# A nanobody against a MarR family regulator

Let's begin with the surface the nanobody covers. Our target is a MarR family winged helix-turn-helix transcriptional regulator from Bacillota, and the site consists of strands, their adjoining loops and the edges of nearby helices. None of these binders has been made or assayed, so every structure and outcome is a prediction.

Here is the target: MHDSGFLIKLVDEAIERQVNNALRQRNLTLVQVWVLRSLNRKEDKTCSFKELEKILNVAQSTCAGIINRLAEKKFVECFTNPHDKRVKLARLTSTGENYVQDVEQEIIDFNDRLYAGISDEELKIFFSVLKKMYENME

And the starting nanobody: QLQLVESGGGLVQAGGSLRLSCTASGSDYPMGWFRQGPGKEREFVAYITGIESVTYYADSVKGRFTISRDNAKNTLYLQMNSLKSEDTAVYYCAAEYWTPDGSTDVWGKGTRVTVSS

Modelled complex:
């Protein structure tokens, strides 16, 4: 019998520690990073507040609070759609974009360390096995 | 308290140019120009975002009007070229003031532009 459950726990805890350290050093929450990344994927770097509510699956007041804290940091700017005053928009600023770029690079570097010495073929099998294990335990 | 003061309106011949100014008591607000022609509702003309100065224009003025701002002078500009009689209106400067409770629009008193044929 393989002790895979204990090994998964050890790996998860190590990953969690590094992610939590990165977020604390950047003074951001995971949800705030999710908002910035969502905006960055848009061609015009802009989402409505309602689009973000749907993406985050949170109440309107919660979403507005998250966006306002990002606006205070100058990572986003908020304005009413000039063509439709009922629509509130959030747009990623250049400062916010640079910050997202730093976060994305950190994720790449993290994955490079995490998977060091593991071949693409091994990773393919590993992901397939993990997905099946997750589905068995749902 | 944010205050907006427009200037630069006047009488101009069709095809002519005018430059409107709006002095604000602060910076980093999204700001814009709106206008109200005779017997019409107030309509959007041009808009500029506070931080990145991204610009938006109504289709009716695109290519003829240019919005800009000078943050050192806390002044918003609207350069109006190739003016037409349908551009005759009272032009209002507006700012979108954000608070934790949401946003509030602040409006100037307006400046009149009359385009004669």
């Amino acid at each position: 019998m393989h002790d895979s459950g204990f090994l998964i726990k050890l790996v998860d805890e190590a990953i969690e520690r590094q992610v939590n350290n990165a977020l604390r050093q950047r003074n951001l929450t995971l949800v705030q990073v999710w908002v910035l990344r969502s905006l960055n994927r848009k061609e015009d770097k802009t989402c409505s507040f309602k689009e973000l509510e749907k993406i985050l699956n949170v109440a309107q007041s919660t979403c507005a609070g998250i966006i306002n804290r990002l606006a205070e940091k100058k990572f986003v700017e908020c304005f009413t759609n000039p063509h439709d005053k009922r629509v509130k928009l959030a747009r990623l600023t250049s400062t916010g974009e640079n910050y997202v770029q730093d976060v994305e690079q950190e994720i790449i570097d993290f994955n490079d360390r995490l998977y060091a010495g593991i071949s693409d073929e091994e990773l393919k099998i590993f992901f397939s096995v993990l997905k099946k294990m997750y589905e068995n335990m749902e | 308290q944010l205050q907006l003061v427009e200037s630069g309106g006047g009488l101009v011949q069709a095809g002519g140019s005018l430059r409107l100014s709006c002095t604000a008591s602060g910076s980093d607000y999204p700001m814009g120009w709106f206008r109200q022609g005779p017997g019409k509702e107030r309509e959007f003309v041009a808009y500029i975002t506070g931080i990145e100065s991204v610009t938006y224009y109504a289709d009716s003025v695109k290519g003829r009007f240019t919005i800009s701002r000078d943050n050192a002078k806390n002044t918003l500009y609207l350069q109006m070229n190739s003016l037409k009689s349908e551009d005759t209106a009272v032009y209002y400067c507006a700012a979108e003031y954000w608070t934790p409770d949401g946003s509030t629009d602040v409006w100037g008193k307006g400046t009149r532009v009359t385009v004669s044929s």

Numbering runs sequentially along each chain, without an antibody scheme. Get your bearings from the target strand E77 to T80. The binder's T49, I51 and E52 meet E77, its Y47, Y56 and W98 surround F79, and its E96 hydrogen-bonds to T80. Each step modifies the best design so far and is judged against it.

## Around the target's E77 and N68

We start with E52->G, and the modelled interface deteriorates sharply. The glutamate lies against the target's E77 and T93, with a backbone hydrogen bond to E77 and a bond to the backbone of S94. With glycine, the binder cannot be placed reliably, perhaps because the loop loses an anchor and gains flexibility.

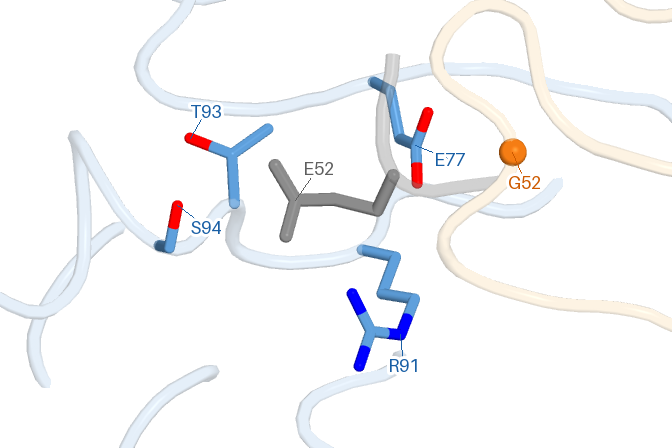
E52->G laid onto the earlier pose, with the old side chain gray, the new residue orange and the target's E77, R91, T93 and S94 blue. Only one of the repeated predictions is pictured each time, with dashes for its possible hydrogen bonds; the discussion ignores those that don't recur across predictions.

Step two is P30->A + E52->D + P100->G, and predicted affinity increases. The shorter D52 adds a salt bridge to the target's R91 and further hydrogen bonding to S94, although it sits near the negative E77. G100 gains a backbone hydrogen bond to the target's N68, while A30 largely withdraws from F79. We cannot apportion the credit, and all three carry forward.

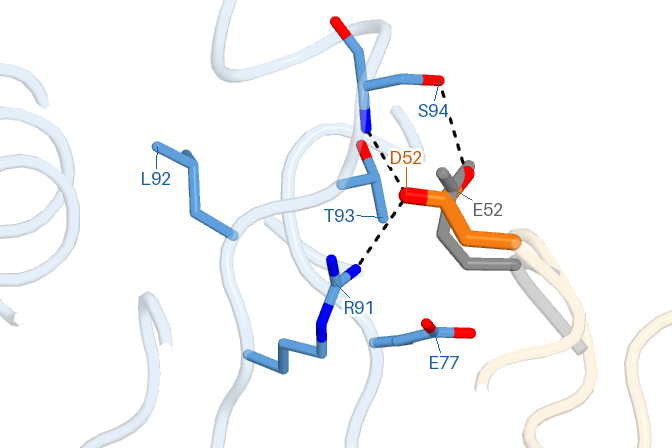
E52->D beside the target's E77, R91, T93 and S94.

Next, D28->I + A30->P + G100->P is predicted to be deleterious. P30 regains contact with the target's F79, but isoleucine cannot keep D28's salt bridge to K74, and P100 gives up the bond to N68. The binder's T49 and D52 also lose their hydrogen bonds to E77. Any of these losses could contribute.

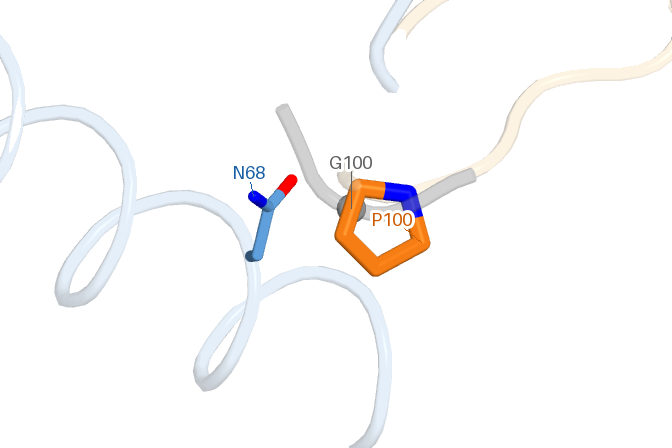
G100->P near the target's N68.

Now take D52->S + W98->Y, which the calculation strongly disfavors. Serine hydrogen-bonds to the target's E77 but abandons R91, T93 and S94. Tyrosine, smaller than tryptophan, keeps the target's F49 and C78 and reaches N68, yet loses F79 and K88. Relieving the charge repulsion at E77 apparently cannot pay for all that.

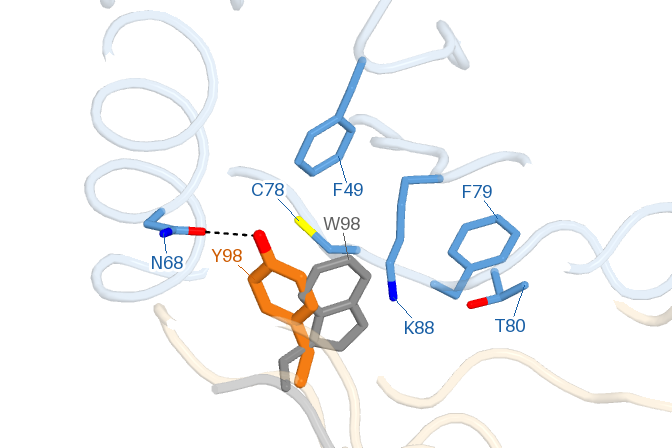
W98->Y among the target's F49, N68, C78, F79 and K88.

## The target's F79, P82 and the flanks of the site

With Y47->N + G100->E + D101->E, predicted affinity decreases. The binder's Y47 spans the target's F79 and P82, whereas asparagine reaches only P82. E100 trades the N68 bond for a position near the target's like-charged E72, and E101 loses a backbone hydrogen bond to K88.

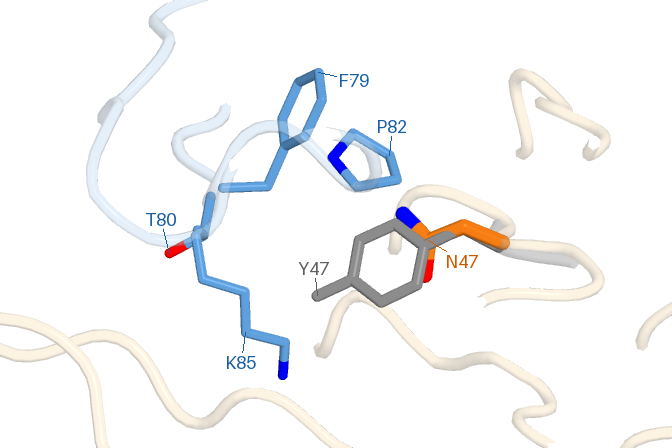
Y47->N with the target's F79, T80, P82 and K85.

Step six, S53->G + G100->P + S103->K, is expected to reduce affinity. Binder position 53 has no lasting contact either way, and lysine only grazes the target's T80, as serine does. Proline again removes the N68 bond, making it a plausible, though unproven, culprit.

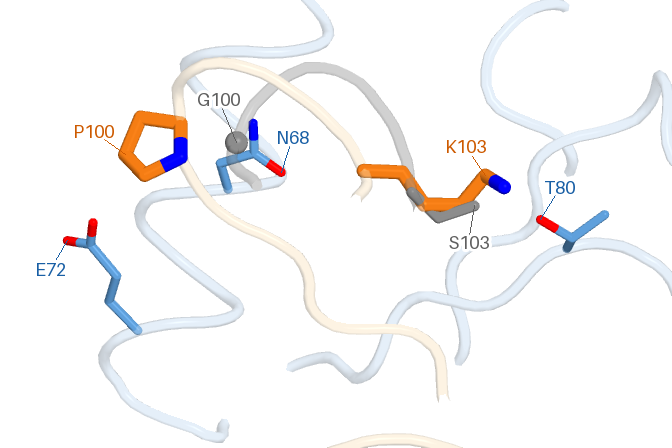
G100->P + S103->K with the target's N68, E72 and T80.

What about Y47->V + I51->L? The modelled interface deteriorates markedly. Valine, like asparagine, keeps the target's P82 and loses F79. Leucine preserves isoleucine's contacts with K74, E77 and T93, but its neighbor D52 loses the backbone bond to E77. So the cost may lie in the missing ring, a disturbed loop, or both.

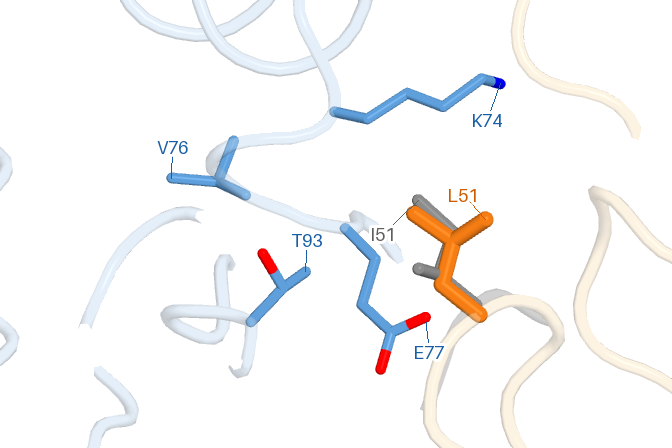
I51->L against the target's K74, V76, E77 and T93.

Then comes D52->L alone, predicted to be strongly deleterious. No dependable binding arrangement emerges. Leucine branches much as aspartate does, but its side chain offers neither a charge for the target's R91 nor hydrogen bonds for S94. Together with the glycine result, this suggests that the acidic group matters.

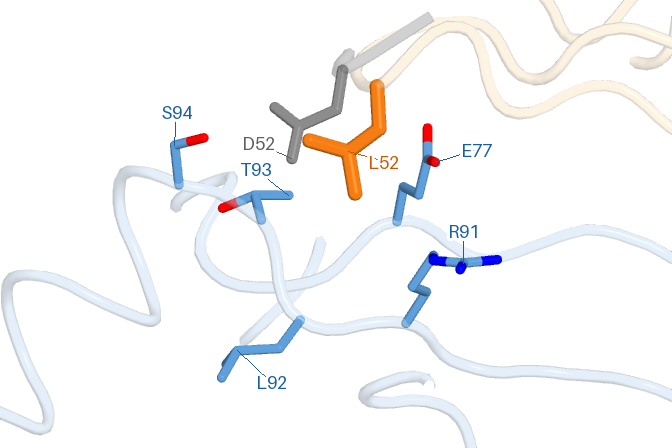
D52->L with the target's E77, R91, T93 and S94.

## Along the target strand from E77 to T80

In step nine we have S53->G + S103->V, and the modelled interface improves. Valine settles against the target's T80, whose methyl group suits a small nonpolar partner. The binder's Y47 leaves F79 and hydrogen-bonds to the target's K85, which also gains a salt bridge from E96. G53 remains out of regular contact, but an effect on loop shape is possible. Both mutations join the best design so far.

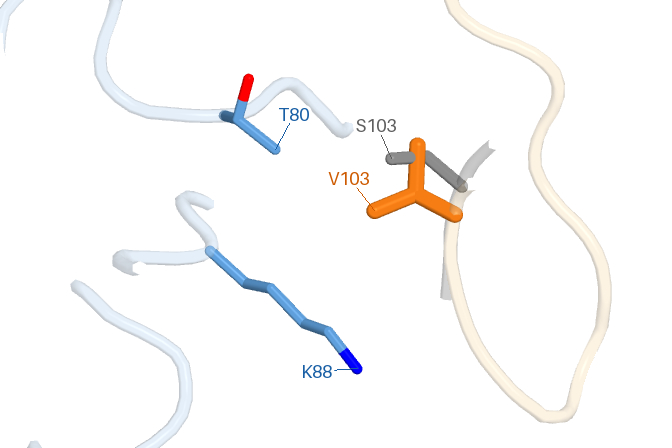
S103->V beside the target's T80 and K88.

The pair I51->F + E96->S is predicted to be roughly neutral. Phenylalanine keeps isoleucine's partners, and serine retains the hydrogen bonds to the target's T80 without the K85 salt bridge. The binder shifts: its T49 releases E77 and its Y47 releases K85, while A30 engages E77 and F79, and F34 meets P82. Gains seem to offset losses, and we keep I51 and E96.

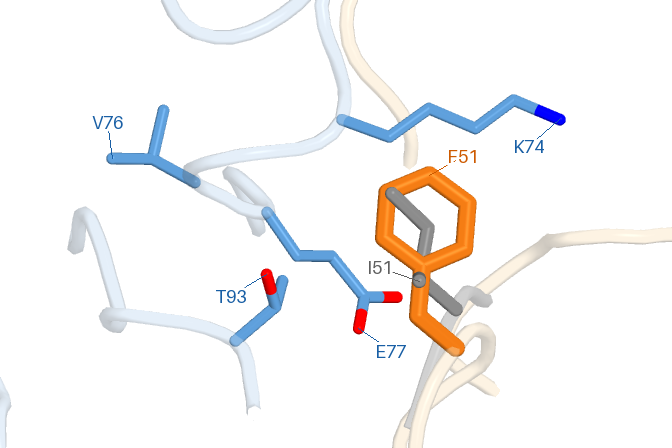
I51->F against the target's K74, V76, E77 and T93.

For G50->I + Y56->G, predicted affinity decreases steeply. The binder has no trustworthy placement, so we reason from the old contacts. Glycine removes a ring resting on the target's F79 and P82, while isoleucine may crowd the loop near E77.

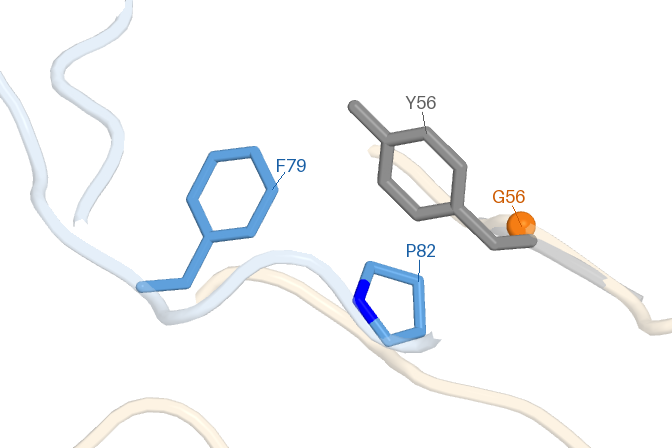
Y56->G with the target's F79 and P82.

Step twelve, T49->L + E96->H, is heavily disfavored by the calculation. Leucine still touches the target's F79 but lacks threonine's hydroxyl for E77. Histidine merely brushes T80, losing the hydrogen bonds there and the K85 salt bridge. The binder shifts, and its Y47 and D52 lose their bonds to K85 and E77, respectively. Both ends of the strand appear to lose their polar anchors.

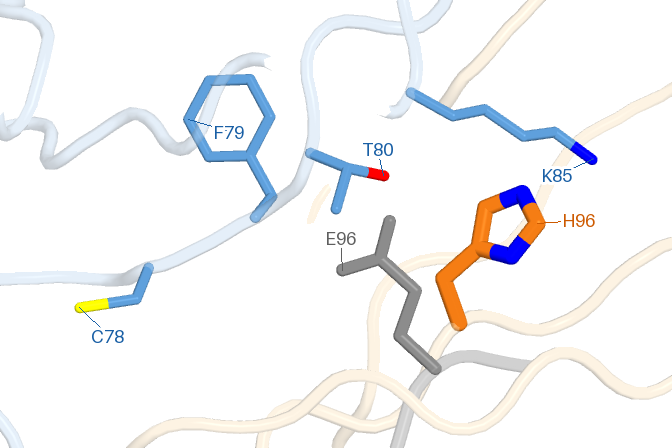
E96->H near the target's C78, F79, T80 and K85.

Consider I51->K + E96->F, which is expected to reduce affinity greatly. The model finds no convincing way to seat this binder. Lysine could bring a positive charge near the target's K74, and phenylalanine's ring cannot replace glutamate's polar bonds to T80 and K85. Either might be responsible.

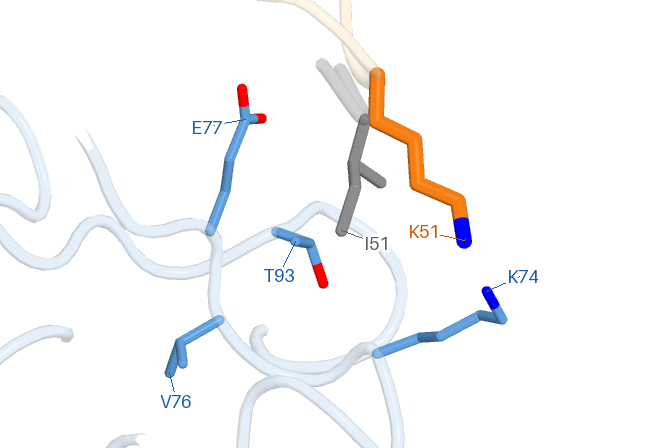
I51->K with the target's K74, V76, E77 and T93.

## The binder loop facing the target's K88

With G100->S + D101->S, predicted affinity is essentially unchanged. By now the binder's G100 no longer holds N68, and D101 only skims K88. Neither serine finds a stable partner, so there seems little to lose or gain. We leave the pair behind.

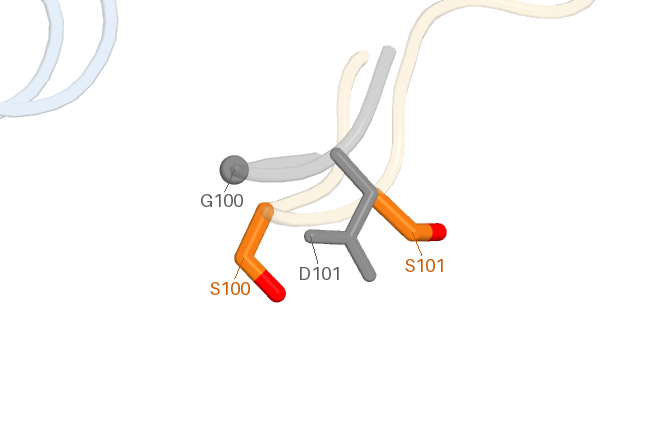
G100->S + D101->S, with no target residue close enough to draw.

Now G102->N, which is predicted to be beneficial and is kept. Glycine makes only glancing contact with the target's K88, and asparagine has no persistent contact at all. These contacts do not explain the gain.

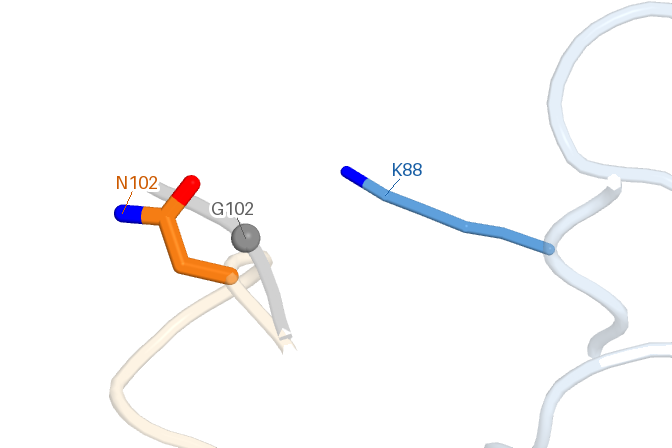
G102->N with the target's K88.

## The whole interface

The best design overall carries P30->A + E52->D + S53->G + P100->G + G102->N + S103->V. The calculation strongly favors it over the start and models its interface with confidence.

Here is its sequence: QLQLVESGGGLVQAGGSLRLSCTASGSDYAMGWFRQGPGKEREFVAYITGIDGVTYYADSVKGRFTISRDNAKNTLYLQMNSLKSEDTAVYYCAAEYWTGDNVTDVWGKGTRVTVSS

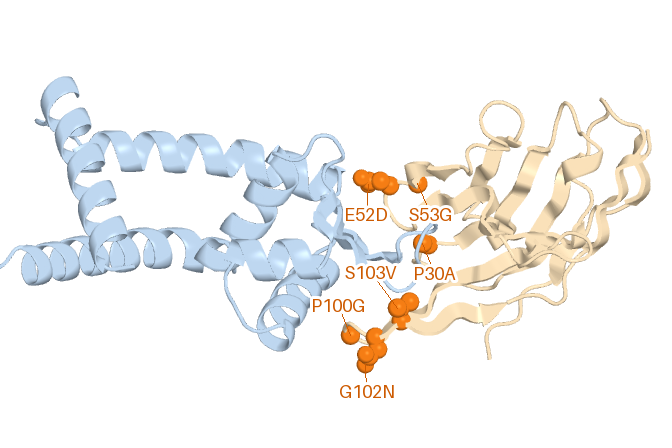
The final complex, with the target pale blue, the binder pale orange and side chains that differ from the start as orange spheres.

So what does this target want? The predictions favor an acid at binder position 52, with aspartate reaching the target's R91 and S94. Beside it, they favor a hydroxyl at 49 for E77 and a hydrophobic residue at 51. The binder's aromatic Y47, Y56 and W98 cover the patch around F79 and P82. Position 96 appears to need hydrogen bonds to T80, with glutamate also reaching K85, and a small nonpolar residue at 103 fits alongside.

The predictions argue most directly against glycine or leucine at 52. From combined mutations, they also caution against shrinking those aromatics, placing a ring at 96 or restoring proline at 100.